The target is an ArsR family transcriptional regulator from the archaeal order Haloferacales. Its sequence is: MEQREEPPAGMLDELARVPVDEALDALNHSQRREVLMKLLTRDSQESLPVVFADSKGSADELDRAVTADYAHLSKLAEYGFISWNRDTQEVTQGSNFGDIDPLLQLLADNEAELPDSWL

The site combines an extended loop with neighboring helices and a turn between strands. The binder is a nanobody, which starts as: QVQLQESGGGLVQAGGSLRLSCAGSGRMSEIAAMAWFRQAPGKEREFVSSIRWDNGAAVYRDSVKGRFTIARDNAANAVYLQMNSLKPEDTAVYYCAAAESFVSDHYWGQGTQVTVSS

Here is the predicted structure of the unmutated complex.
Amino acid sequence: MEQREEPPAGMLDELARVPVDEALDALNHSQRREVLMKLLTRDSQESLPVVFADSKGSADELDRAVTADYAHLSKLAEYGFISWNRDTQEVTQGSNFGDIDPLLQLLADNEAELPDSWL
Amino acid sequence: QVQLQESGGGLVQAGGSLRLSCAGSGRMSEIAAMAWFRQAPGKEREFVSSIRWDNGAAVYRDSVKGRFTIARDNAANAVYLQMNSLKPEDTAVYYCAAAESFVSDHYWGQGTQVTVSS
């Protein structure tokens, strides 16, 4: 009878704190998926240009769409999956990109099996 | 597949105004946004302003807010940059850029020189 080695009790807490929920939340929008998947094919220092609007103070319908685009980059940066240079409007892999990298690679390797709306 | 041509650059005194134009041709129906960047000698190319093609929402770098205005004309496949209250630090080659998505490699124009003399 073979028995798997059980993780320590603290391992379950670490699994609960593994960034799986953050990774899934990051992937829960097409624009965030596009950013992350394009960064996957680049070196860690290679930049990816972004186009977005920085909404300040306006509340009309145009500004709401712009605010949503801005929030996508902010969410990814807050998770540490990207670094965002606002002077050049470029993104690079963030310090935590390695946490989502394996999941992105799995998805990239199986792109043909993903829904058409994936990207 | 997209070609961009800038015009309207030149020499102007500080406090003056210029209007840059960028005409696009080719597969412009796939463009999601257009932007202006600039590069001074010895410096990195920096973002100036962008505008979303679908709704006209605009973004500006902080140092140009209130002085520069970006506008689009979808029918003419063009974007414009009205530059007022120009300063010597605005001296640069200004590049028009177009992007097919929120994140993409950009199509670039060849640039137009803006020189602001004191």

Each verdict reflects a computed picture of the interface, and neither structures nor outcomes come from experiment.

Initially, the binder's CDR3 runs along the target loop from Leu48 to Asp54, with Phe102 and Ser104 making backbone hydrogen bonds to target Val51 and Pro49. CDR2 meets the same loop around target Phe52, while framework Phe47 and Arg61 engage target Asp87. Numbering is sequential along each chain, with no antibody scheme applied.

The first candidate, p.Phe102Val, is strongly disfavored by the calculation. The binder's phenylalanine lies against target Gln31, Val35, Val51, Phe52, Asp69 and Leu73, whereas the valine variant cannot be placed reliably. Valine is probably too short to span this space between helices and loop.

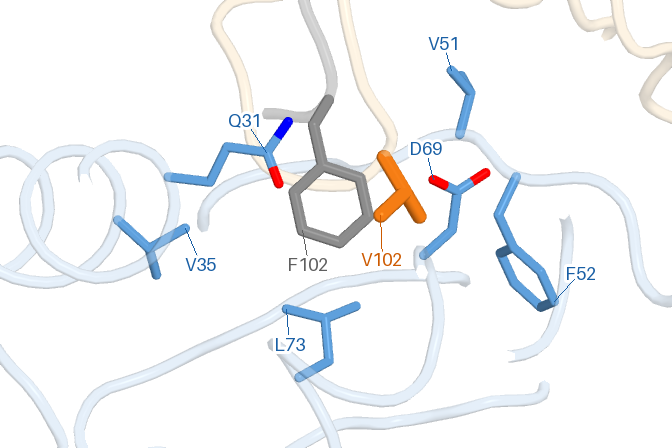
The mutation p.Phe102Val, old side chain in gray and new in orange, with target Gln31, Val35, Val51 and Leu73 among the residues in blue. Throughout, dashed lines are the polar contacts of just the one model drawn; the discussion ignores those that don't recur across predictions.

With p.Ser101Asn/p.Phe102Pro/p.Val103Thr comes a large predicted loss. Originally, Ser101 hydrogen-bonds to target Glu34, and Val103 rests against target Val35, Leu48 and Val50; afterward, no dependable arrangement emerges. Proline lacks the backbone NH for pairing, and threonine brings polarity to a greasy patch, but their effects cannot be separated.

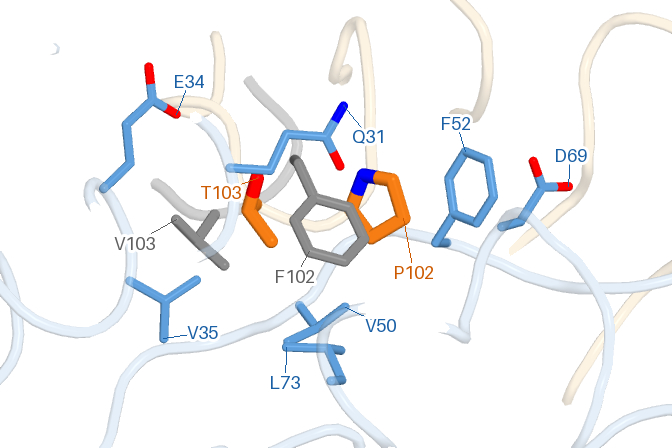
The mutations p.Phe102Pro/p.Val103Thr near target Glu34, Val35, Val50 and Phe52.

The CDR2 pair p.Arg52Leu/p.Ala58Ser is superior by the score. Arg52 only grazes target Ala65, while leucine settles against target Ala53. Position 58 has no lasting contact in either form here. A nonpolar side chain plausibly suits the alanine methyl, though neither mutation is isolated. Both enter the best design so far.

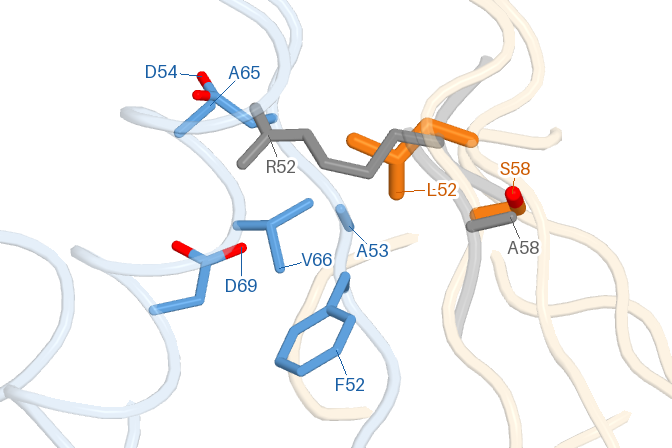
The mutations p.Arg52Leu/p.Ala58Ser with target Phe52, Ala53, Asp54 and Ala65.

Next, p.Asp105Tyr is predicted to bind much more weakly. This CDR3 aspartate forms a salt bridge with target Arg42, and with tyrosine the binder's placement becomes uncertain. A bulky neutral ring presumably cannot replace the charge pairing.

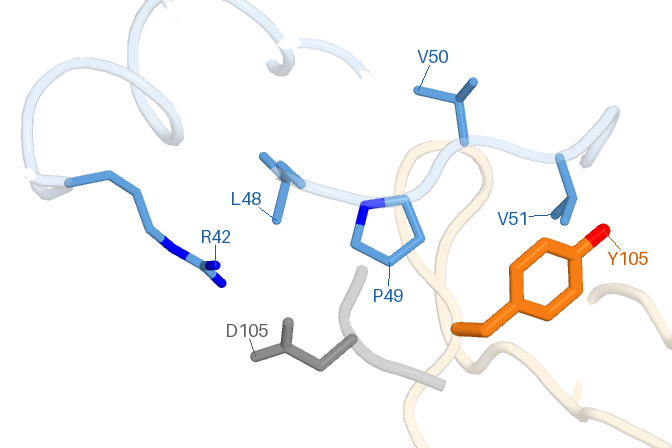
The mutation p.Asp105Tyr, overlaid on the earlier design's pose, near target Arg42, Leu48 and Pro49.

For p.Asp54Ser, the score is essentially unchanged. Neither side chain at this CDR2 position touches the target consistently, which may explain why removing the charge matters little. The binder keeps Asp54.

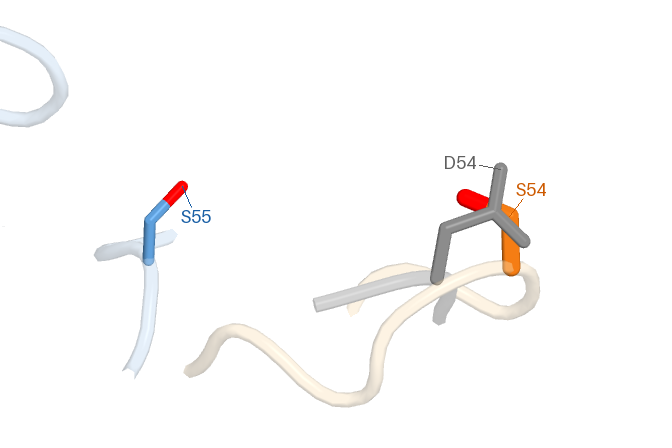
The mutation p.Asp54Ser beside target Ser55.

The candidate p.His106Tyr is predicted to destabilize the complex greatly. His106, at the end of CDR3, leans on target Pro49, but the tyrosine variant yields no trustworthy geometry. Tyrosine often stacks well on proline, so this contact alone does not explain the result.

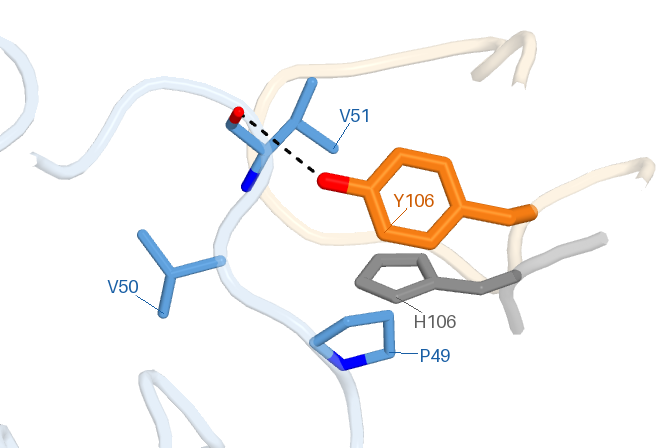
The mutation p.His106Tyr with target Pro49, Val50 and Val51.

Combining p.Leu52Arg/p.Val103Ile/p.Asp105Ser gives a candidate far inferior by the score. It alters the binder's contacts with target Ala53, the patch around Leu48, and Arg42, leaving the binding mode unresolved. Losing the salt bridge is a reasonable suspect, given the earlier tyrosine result at 105, although the other mutations may contribute.

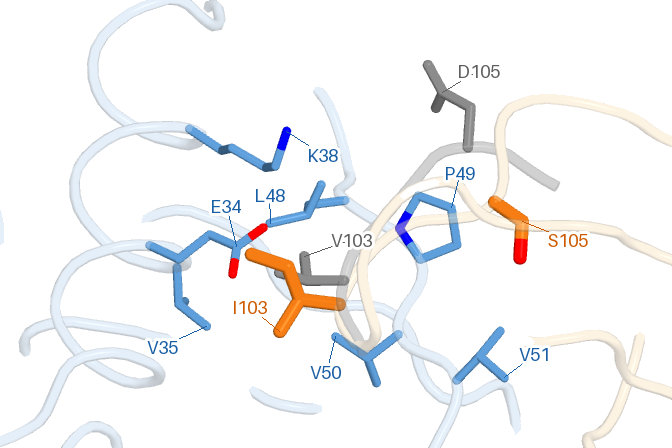
The mutations p.Val103Ile/p.Asp105Ser near target Val35, Lys38, Leu48 and Val50.

The mutation p.Phe102Trp is predicted to bind more tightly. In the current design, Phe102 contacts target Gln31 and Val35. Tryptophan retains these and the backbone bond to target Val51, and also reaches target Glu34, Thr67, Ala68 and Leu73. It hydrogen-bonds to Glu34 as binder Ser101 gives up its own bond there. The larger ring, with its NH donor, appears to suit a hydrophobic hollow with an acidic rim. Trp102 is carried forward.

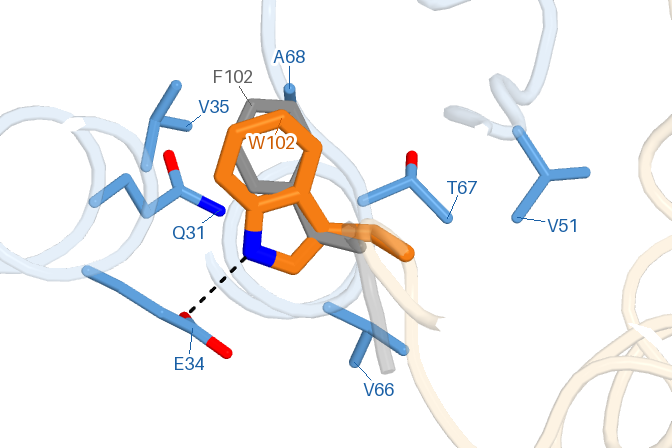
The mutation p.Phe102Trp among target Gln31, Glu34, Val35, Thr67 and Ala68.

Alone, p.Val103Ile comes out about level with the best design so far. Both side chains touch target Glu34, Leu48 and Val50, and the backbone bond to target Lys38 persists. Isoleucine trades packing against Lys38 for target Val35, apparently an even exchange, and Val103 stays.

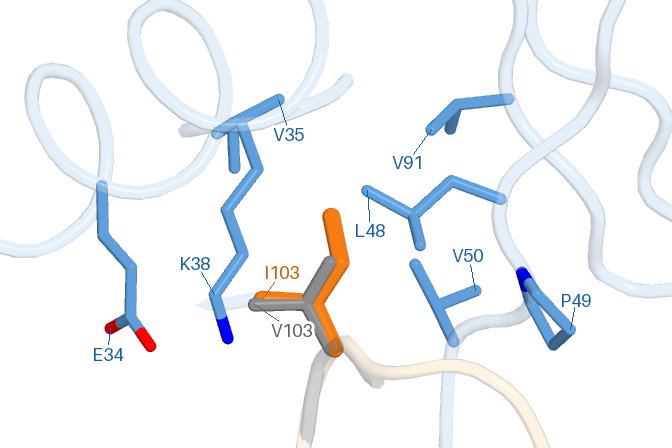
The mutation p.Val103Ile among target Glu34, Val35, Lys38, Leu48 and Val50.

The triple p.Ser50Ile/p.Ser104Tyr/p.His106Trp is heavily disfavored by the calculation. Beforehand, binder Ser50 hydrogen-bonds to the backbone of target Phe52, while Ser104 and His106 hold target Pro49. The variant has no convincing docked structure. Removing the Ser50 hydroxyl and crowding the loop with large rings could both be responsible.

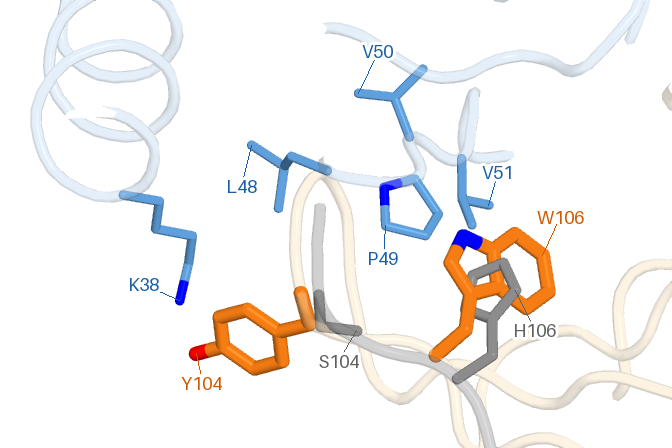
The mutations p.Ser104Tyr/p.His106Trp along target Leu48, Pro49, Val50 and Val51.

The reversions p.Leu52Arg/p.Trp102Phe bring a large predicted loss. Arginine exchanges leucine's contacts with target Ala53 and Thr67 for a salt bridge to target Asp69, and phenylalanine forfeits the hydrogen bond to target Glu34. The binder shifts, gaining contacts on target Phe52 but breaking the backbone bond between its Phe47 and target Asp87. The new charge pair seemingly cannot compensate.

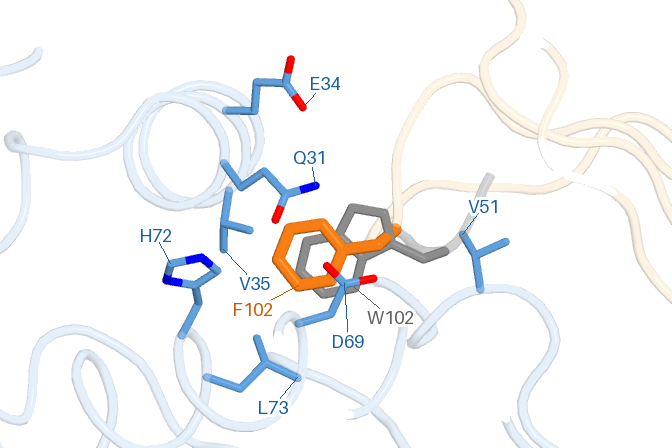
The mutation p.Trp102Phe with target Gln31, Glu34, Val35, Asp69 and Leu73.

With p.Val103Trp/p.His106Val, the nanobody is predicted to bind far more weakly. Tryptophan at 103 lies against target Gln31 and Glu34, abandoning Leu48 and Val50, while Val106 touches target Val51 as well as Pro49. The binder moves, and its Arg61 loses the salt bridge to target Asp87. The indole may be too large for a spot that accepts valine or isoleucine, though position 106 could matter too.

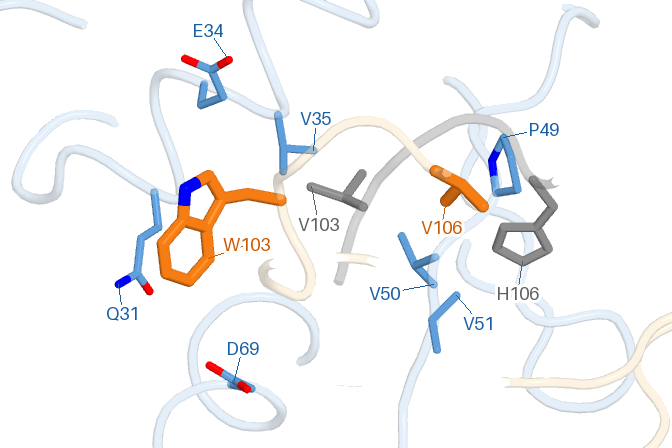
The mutations p.Val103Trp/p.His106Val near target Gln31, Glu34, Pro49 and Val51.

The pair p.Ala57Ser/p.Ser104Ile is inferior by the score. Position 57 merely brushes the target loop either way. Ile104 keeps the backbone bond to target Pro49 and adds packing on Pro49 and Val51, but the binder repositions. Its Arg45 finds target Ser47 and Glu90, while its Phe47 and Ser50 lose their hydrogen bonds. Bulk at 104 may push the partners out of register.

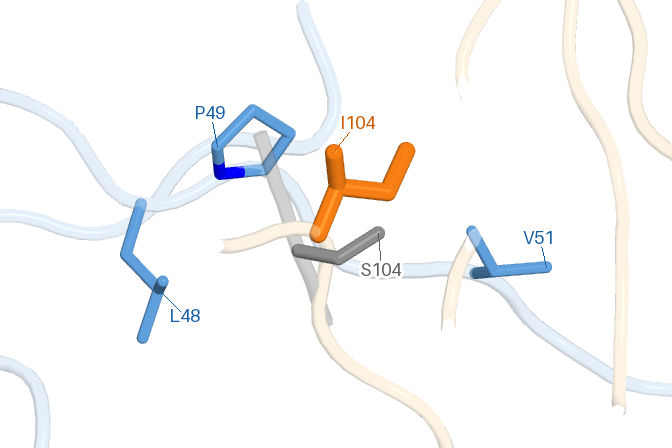
The mutation p.Ser104Ile beside target Leu48, Pro49 and Val51.

In CDR2, p.Val59Met is favored by the calculation. Valine covers target Phe52 and Ala53, and methionine extends that coverage to target Asp54. Its longer, flexible chain probably follows the loop surface more closely. Met59 joins the best design so far.

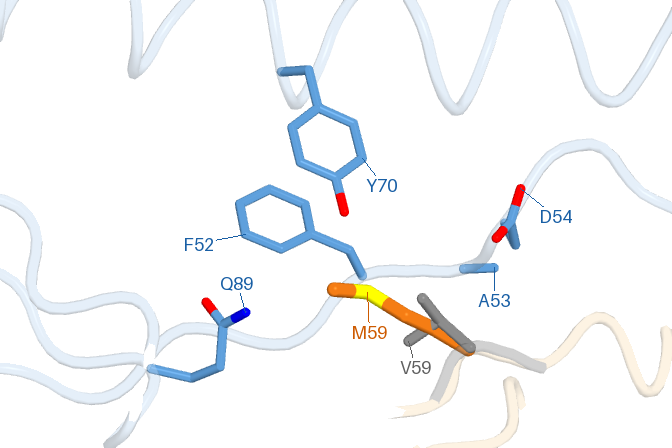
The mutation p.Val59Met with target Phe52, Ala53, Asp54 and Tyr70.

The candidate p.Ala32Tyr/p.Ser58Asn/p.Ser104Gly is a predicted gain. In CDR1, Tyr32 reaches target Val51, where alanine had no stable contact. Asn58 preserves a backbone bond to target Asp54 that Ser58 makes by this stage, and Gly104 preserves the one to target Pro49. Binder Ser101 regains its bond to target Glu34, while Val103 loses touch with target Val35. The added aromatic packing may help, but credit cannot be assigned individually. All three are kept.

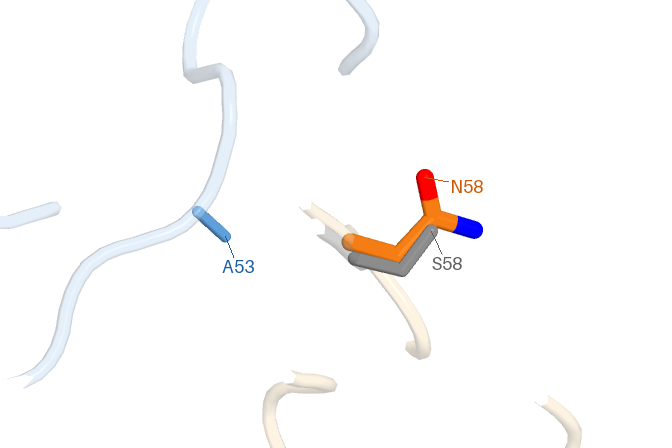
The mutation p.Ser58Asn beside target Ala53.

With p.Ala57Trp, predicted binding is about the same. Alanine skims target Ala53 and Asp54, whereas tryptophan lies across target Asp54, Ser55 and Lys56. Covering this polar stretch with a large ring may offer little net benefit, and Ala57 remains.

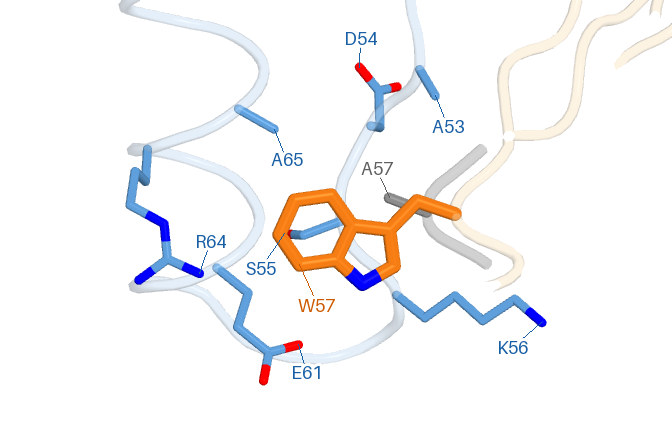
The mutation p.Ala57Trp near target Ala53, Asp54, Ser55 and Lys56.

The best design overall carries p.Ala32Tyr/p.Arg52Leu/p.Ala58Asn/p.Val59Met/p.Phe102Trp/p.Ser104Gly. It is far superior to the start by the score, and its interface is predicted with confidence. Its sequence is: QVQLQESGGGLVQAGGSLRLSCAGSGRMSEIYAMAWFRQAPGKEREFVSSILWDNGANMYRDSVKGRFTIARDNAANAVYLQMNSLKPEDTAVYYCAAAESWVGDHYWGQGTQVTVSS

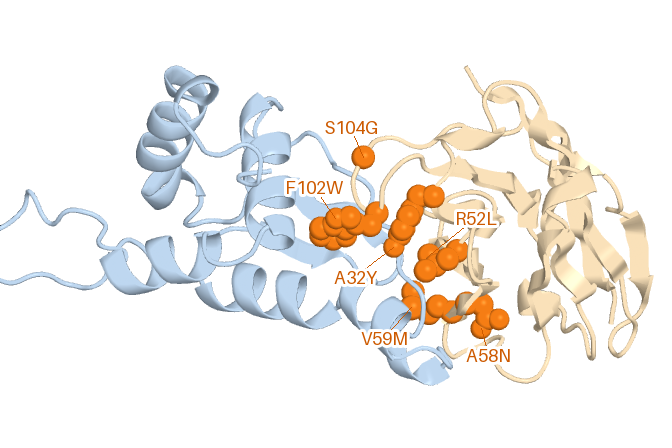
The whole final complex, with the target pale blue, the binder pale orange and side chains that differ from the start as orange spheres.

The predictions favor a binder that pairs its backbone with the target loop at Pro49, Val51 and Asp54, through binder positions 104, 102 and 58. CDR3 carries much of the interface. It does best with a large aromatic at 102, preferably tryptophan, a medium aliphatic residue at 103, a small residue at 104, aspartate at 105 facing target Arg42, and histidine at 106.

Around that core, the calculations favor methionine at binder position 59. Leu52 and Tyr32 add packing on the target loop, although each is supported only in combination. The favored designs also retain the binder's Ser50 hydrogen bond and the hold of Phe47 and Arg61 on target Asp87. The predictions argue against shrinking 102, removing the charge at 105 or enlarging the ring at 106, and less directly against bulk at 103 or 104. New contacts are not expected to pay off when they displace these existing anchors.